Researcher: How does a small protein cover a surface that mixes exposed hydrocarbon with positive charge? That is the problem posed by this largely helical site on the core-binding domain of the tyrosine recombinase XerC from Mannheimia succiniciproducens.

The target sequence is: MQTYLQKYWNYLRNERQVSSYTLTNYQRQMDAVMKILQENDIQNWRQVSPSVVRFILAQSKKSGLHEKSLALRLSALRQFLAFLV

The starting minibinder is: SKEKQFNEFIKKFKKDEGISDTLINEIIELFVKEGEVHFNLIGDAEKAIEKYEQAIKVAEVMIAKTSPSRPEPKKKLEKAKTDTEAKLAEAQ

The two are predicted to dock like this:
């Protein structure tokens, strides 16, 4: 799972040339997503399903994440999955 | 911009050149859940409409690309589209 994230960070940095602020924010969100996935024995991006997406949202709500941060986390995950496709 | 990125993403899917449909249902679900967060939690109906429309567009492109010999994937996409259209109507 970390290998694909590293490729994505290089893509954002080198090809899309996003700001370091944007990159740092996406990395923080994806680190939190990765922690949720690892704690639930999800080790392959192919194991991410619509039900896993809903679980990530529910866990993020449970942890008290601010509403705009919830939206950011979902957007960060969506853009990463779009990169994998 | 986000519109430019989405348009580039949609152009990618319209090409039938070895693009996997793996994770497409997840991407549609994420657009829908983003819309719900904006509508139900943030109170931004305009942003919610944008996200629901993006989910519907992805579903439409994938429905058009789905072989008639694969009815179950197509049926799932059509249901996702129909459900999202109902949410869009609620937000308008």
């Amino acid at each position: 799972m970390q290998t694909y994230l590293q490729k994505y960070w290089n893509y954002l940095r080198n090809e899309r040339q996003v700001s370091s602020y944007t990159l740092t924010n996406y990395q923080r969100q994806m680190d939190a997503v990765m922690k949720i996935l690892q704690e639930n024995d999800i080790q392959n991006w192919r194991q991410v399903s619509p039900s896993v997406v809903r679980f990530i949202l529910a866990q993020s709500k449970k942890s008290g994440l601010h509403e705009k941060s919830l939206a950011l986390r979902l957007s960060a995950l969506r853009q990463f999955l779009a990169f994998l496709v | 911009s986000k519109e430019k990125q989405f348009n580039e993403f949609i152009k990618k899917f319209k090409k039938d050149e070895g693009i996997s449909d793996t994770l497409i249902n997840e991407i549609i679900e994420l657009f829908v859940k983003e819309g719900e967060v904006h509508f139900n939690l943030i109170g931004d109906a305009e942003k919610a409409i944008e996200k629901y429309e993006q989910a519907i567009k992805v579903a439409e492109v994938m429905i058009a690309k789905t072989s008639p010999s694969r009815p179950e994937p197509k049926k799932k996409l059509e249901k996702a589209k129909t459900d999202t259209e109902a949410k869009l109507a609620e937000a308008q």

Modeller: The structures here are computer models, and each effect on binding is predicted from them rather than measured.

Researcher: What does E29Q, in the binder's second helix, do?

Modeller: Computed binding goes down sharply. E29 lies against target P50, V53 and R54 and forms a salt bridge with R54, whereas Q29 holds no steady contact. Binder L30 also loses target L74, and new contacts with target R16 and V85 do not compensate. This variant alone cannot separate lost charge from lost packing. The starting design remains the baseline.

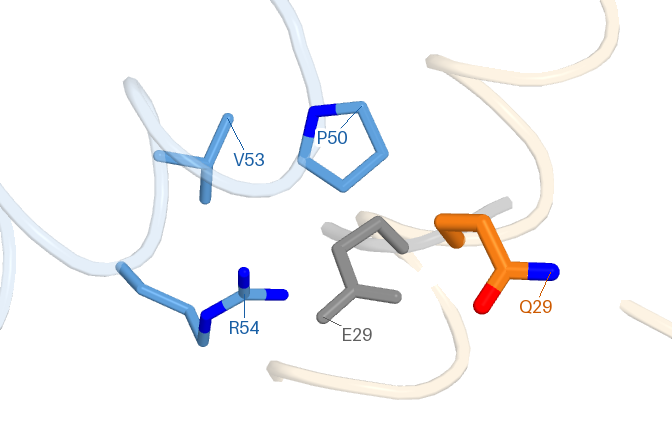
E29Q beside target P50, V53 and R54, with the old side chain gray, the new one orange and target residues blue. The close-ups each come from a single predicted structure, whose polar contacts are dashed; a bond that most other predictions lack is treated as absent in the text.

Researcher: And E26T, a turn earlier in that helix?

Modeller: It is predicted to be helpful. E26 rests against target V48, S49, P50 and V53. T26 keeps V48 and S49, adds L81 and forms a hydrogen bond to the V48 backbone. A short side chain with a hydroxyl and a methyl plausibly suits this spot, where loop backbone adjoins nonpolar side chains. Nearby packing shifts too, with binder I19 and L23 gaining target V85 and binder I27 losing target R78 and A82. T26 joins the baseline.

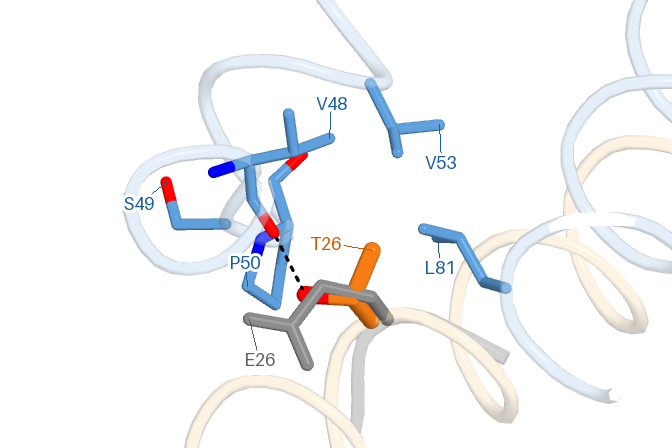
E26T with target V48, S49, P50, V53 and L81.

Researcher: What about F13Y, in the first helix?

Modeller: Computed binding stays about level. F13 touches target V85, while the more polar tyrosine finds no lasting partner, and binder I27 regains target R78. The ring's contact appears dispensable. The baseline keeps F13.

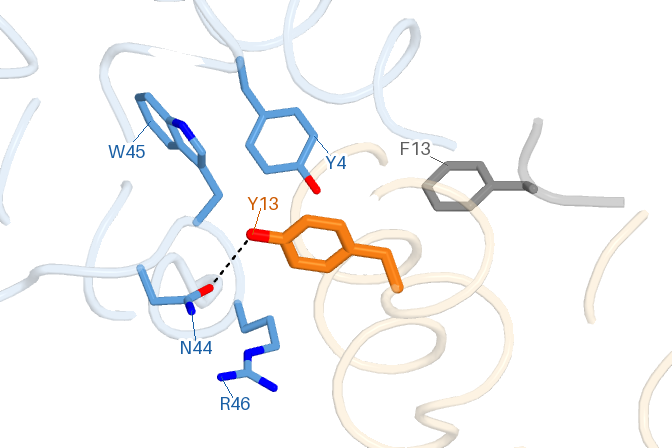
F13Y, with the old binder laid onto the new pose, near target Y4, N44, W45 and R46.

Researcher: Does Q5E, also in the first helix, change anything?

Modeller: It is predicted to be harmless, without improving the baseline. Q5 lies against target R16 and hydrogen-bonds to it, but E5 only grazes target Q79. Placing an acid near an arginine does not guarantee a salt bridge.

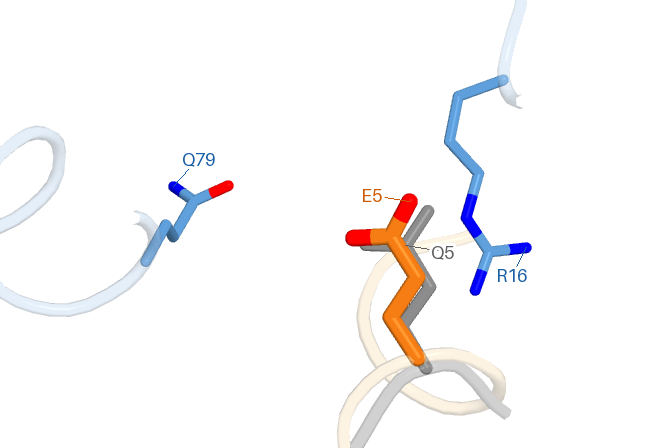
Q5E with target R16 and Q79.

Researcher: How does D16P fare, in the loop after that helix?

Modeller: Computed binding hardly moves. Binder D16 only brushes target V85, and proline has no steady contact, while binder F9 replaces F13 against V85. The loop seems to tolerate proline's restricted backbone, but the baseline is unchanged.

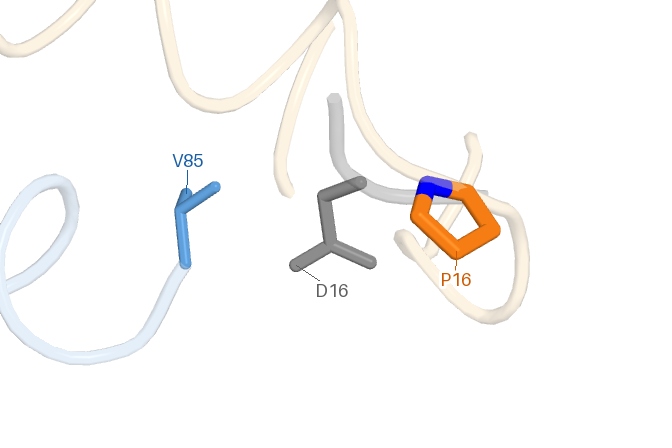
D16P with target V85.

Researcher: What happens with L23M, early in the second helix?

Modeller: This mutation is predicted to be harmless. Leucine meets target L81 and V85, and the flexible, still nonpolar methionine keeps only L81. The baseline retains leucine.

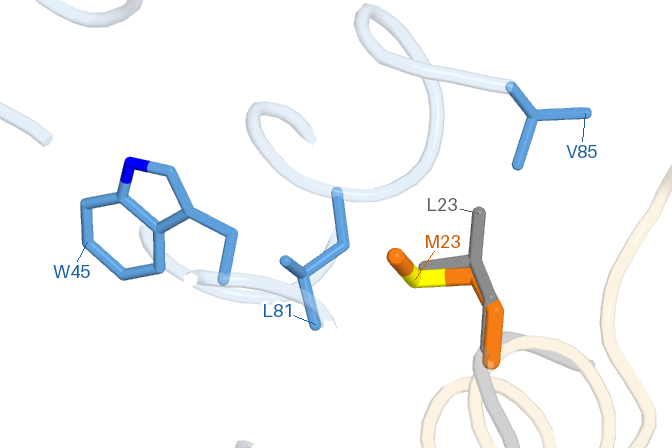
L23M with target W45, L81 and V85.

Researcher: And F13L, back in the first helix?

Modeller: Computed binding goes up. Leucine only skims target V85, where phenylalanine sits against it, but binder F9 gains V85 and binder E8 forms a salt bridge with target R16. The smaller side chain may let the helix settle differently, though its own contacts do not explain the gain. The baseline now carries E26T+F13L.

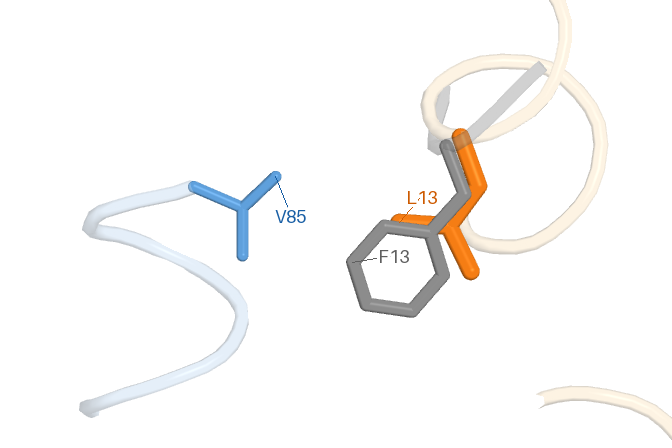
F13L with target V85.

Researcher: On that background, what does L23Q do?

Modeller: It is predicted to be harmless. Here L23 nestles against target L81, L84 and V85, while polar glutamine just reaches the latter two. Binder T26 loses target L81 and the E8 salt bridge disappears, but binder I27 picks up target A82. The baseline stands.

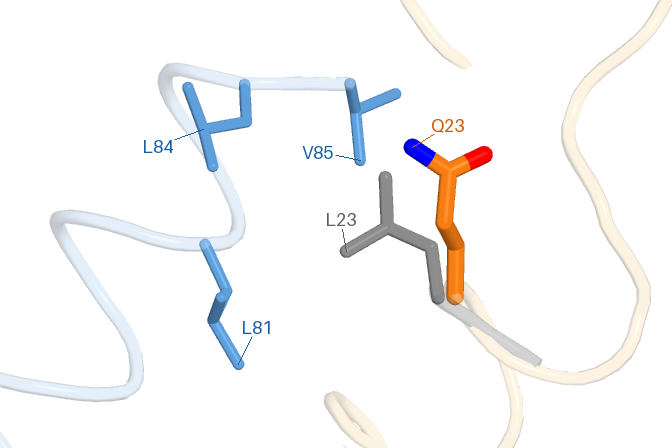
L23Q with target L81, L84 and V85.

Researcher: And shortening that side chain with L23A?

Modeller: Computed binding is again about the same, so L23 stays. Alanine retains only a faint touch on target V85. Binder F9 and T26 lose some packing, and I27 again gains target A82. Although leucine looks well seated, none of these replacements suggests that it is essential.

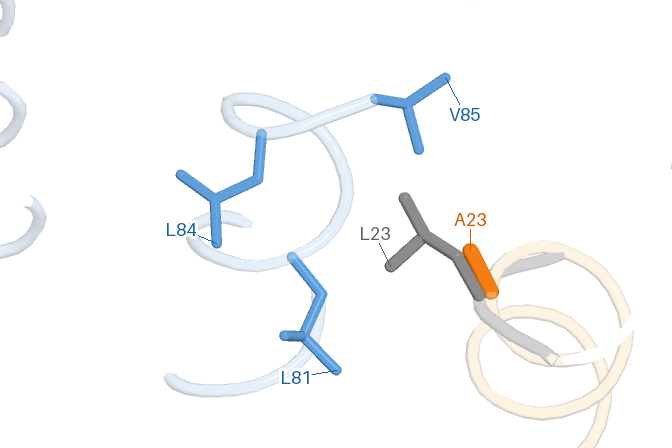
L23A with target L81, L84 and V85.

Researcher: What comes of E8I, in the first helix?

Modeller: It is predicted to be harmless and is not carried forward. The salt bridge to target R16 goes, and isoleucine makes no steady contact in its place. That ion pair probably contributes little, which also makes it a doubtful explanation for the F13L gain.

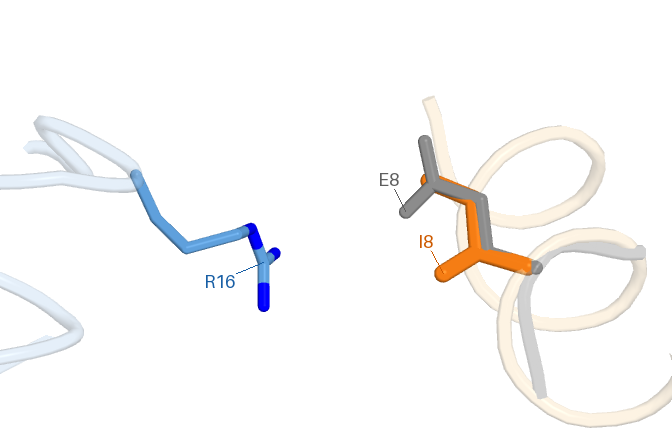
E8I with target R16.

Researcher: How about E34Q, further along the second helix?

Modeller: Computed binding holds steady. E34 lies against target L74, S75 and R78, forming a salt bridge with R78. Glutamine keeps L74 and S75 and hydrogen-bonds to R78, while binder K33 gains L74. A neutral polar partner apparently serves this arginine about as well. The baseline keeps E34.

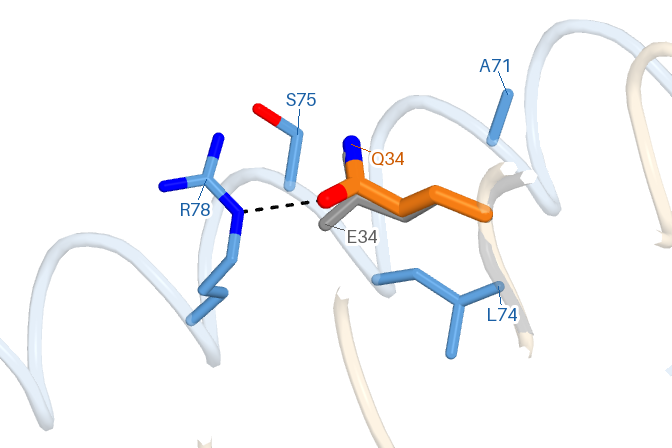
E34Q with target A71, L74, S75 and R78.

Researcher: What does F31A do, in the same helix?

Modeller: Removing the ring is predicted to be harmless. F31 leans on target R78, which alanine scarcely reaches. Binder I27 gains R78 and binder K33 gains target L74, perhaps making up the difference. F31 stays in the baseline.

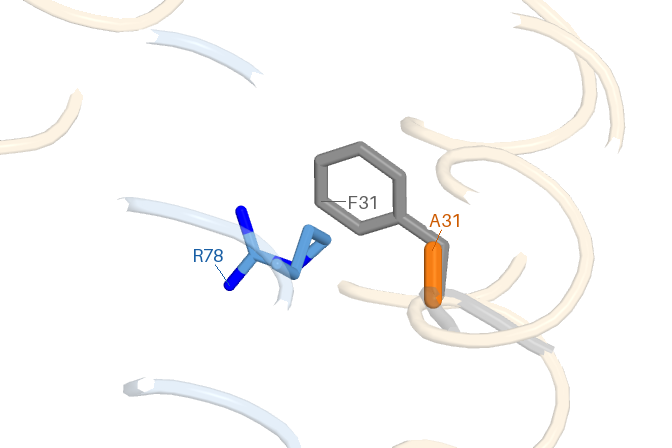
F31A with target R78.

Researcher: And E34K?

Modeller: It is predicted to be very harmful and is dropped. Glutamate pairs with target R78, but the lysine variant cannot be placed reliably on the target, so its contacts are unknown. Since glutamine is tolerated, a reasonable inference is that repulsion from R78 matters more than losing the negative charge.

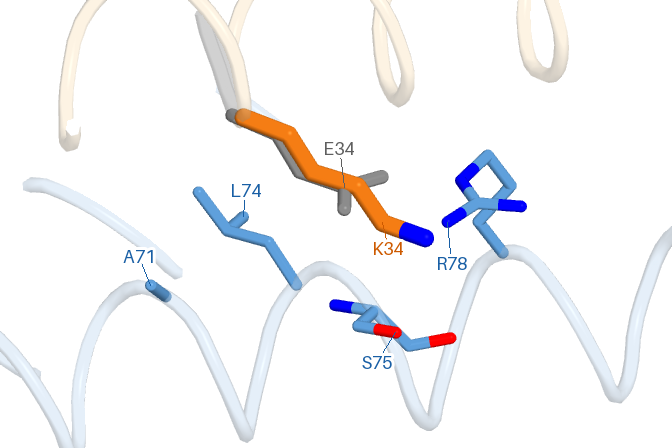
E34K, laid onto the earlier design's pose, with target A71, L74, S75 and R78.

Researcher: What about E29K, in the same helix?

Modeller: Computed binding is essentially unchanged. Lysine gives up the salt bridge and brings a positive charge near target R54, which binder K33 also stops touching, yet it still lies against target P50 and V53. Lost charge therefore cannot by itself explain E29Q. Glutamate and lysine both keep the nonpolar contact that glutamine loses, so packing is the likelier factor, although why glutamine loses it is unclear. The baseline retains E29.

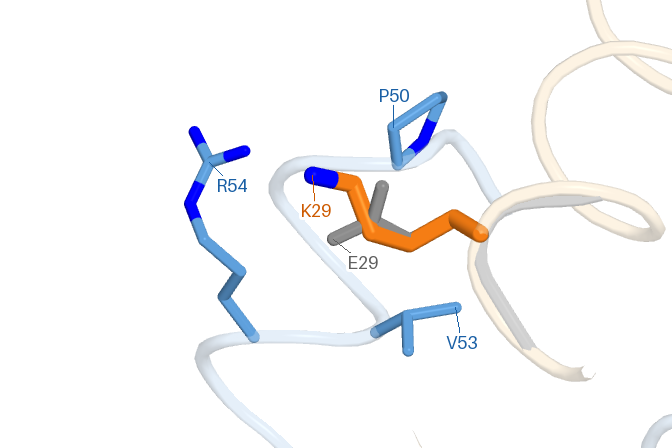
E29K with target P50, V53 and R54.

Researcher: How does L13G fare, in the first helix?

Modeller: Computed binding goes down, so L13 stays. The light touch on target V85 and the binder's E8 salt bridge both vanish, while binder I27 gains target R78. Those losses explain little, since F13Y and E8I tolerate similar ones. Glycine's flexibility may instead destabilize the helix.

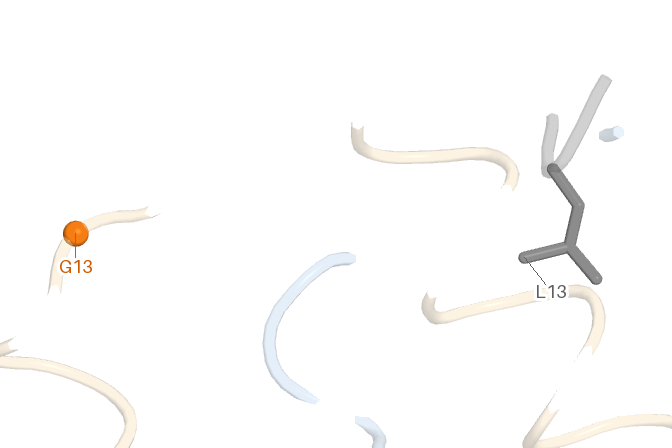
L13G, with the old binder laid onto the new pose and no target residue close enough to draw.

Researcher: And I19V, in the loop before the second helix?

Modeller: It is predicted to be harmless. Both branched side chains rest against target V85, so isoleucine's extra carbon seems unnecessary. The baseline keeps I19.

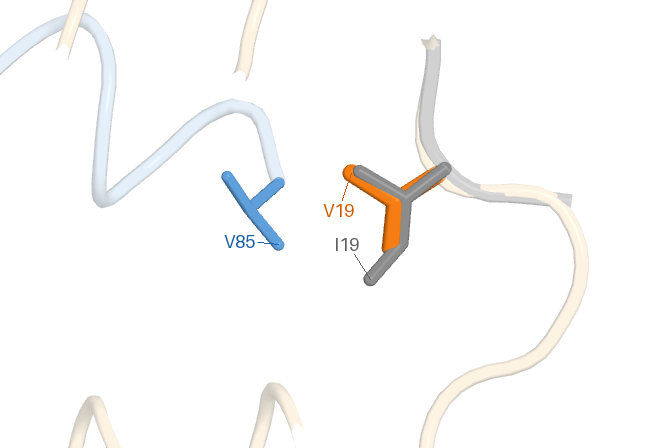
I19V with target V85.

Researcher: Which variant ranks highest overall?

Modeller: E26T+F13L, with computed binding far above the start and a confidently predicted interface.

Its sequence is: SKEKQFNEFIKKLKKDEGISDTLINTIIELFVKEGEVHFNLIGDAEKAIEKYEQAIKVAEVMIAKTSPSRPEPKKKLEKAKTDTEAKLAEAQ

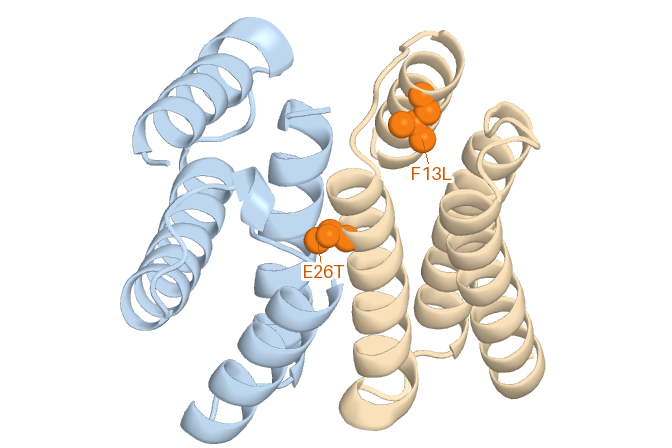
The whole final complex, with the target pale blue, the binder pale orange and the E26T and F13L side chains as orange spheres.

Researcher: So what does this target want from a binder?

Modeller: The predictions favor a second helix that carries most of the interface. They prefer threonine to glutamate at binder position 26, beside the backbone of target V48. Position 29 appears to need a side chain that stays against target P50 and V53, and position 34 an acid or neutral amide for target R78. Between them, binder L30 covers target V53, L74, L77 and R78, though no mutation tests it.

Around target V85, the predictions favor leucine at binder position 13 over the aromatic rings or glycine. Positions 5, 8, 16, 19, 23 and 31 tolerate the single mutations examined. The choices to avoid are glutamine at 29, lysine at 34 and glycine at 13.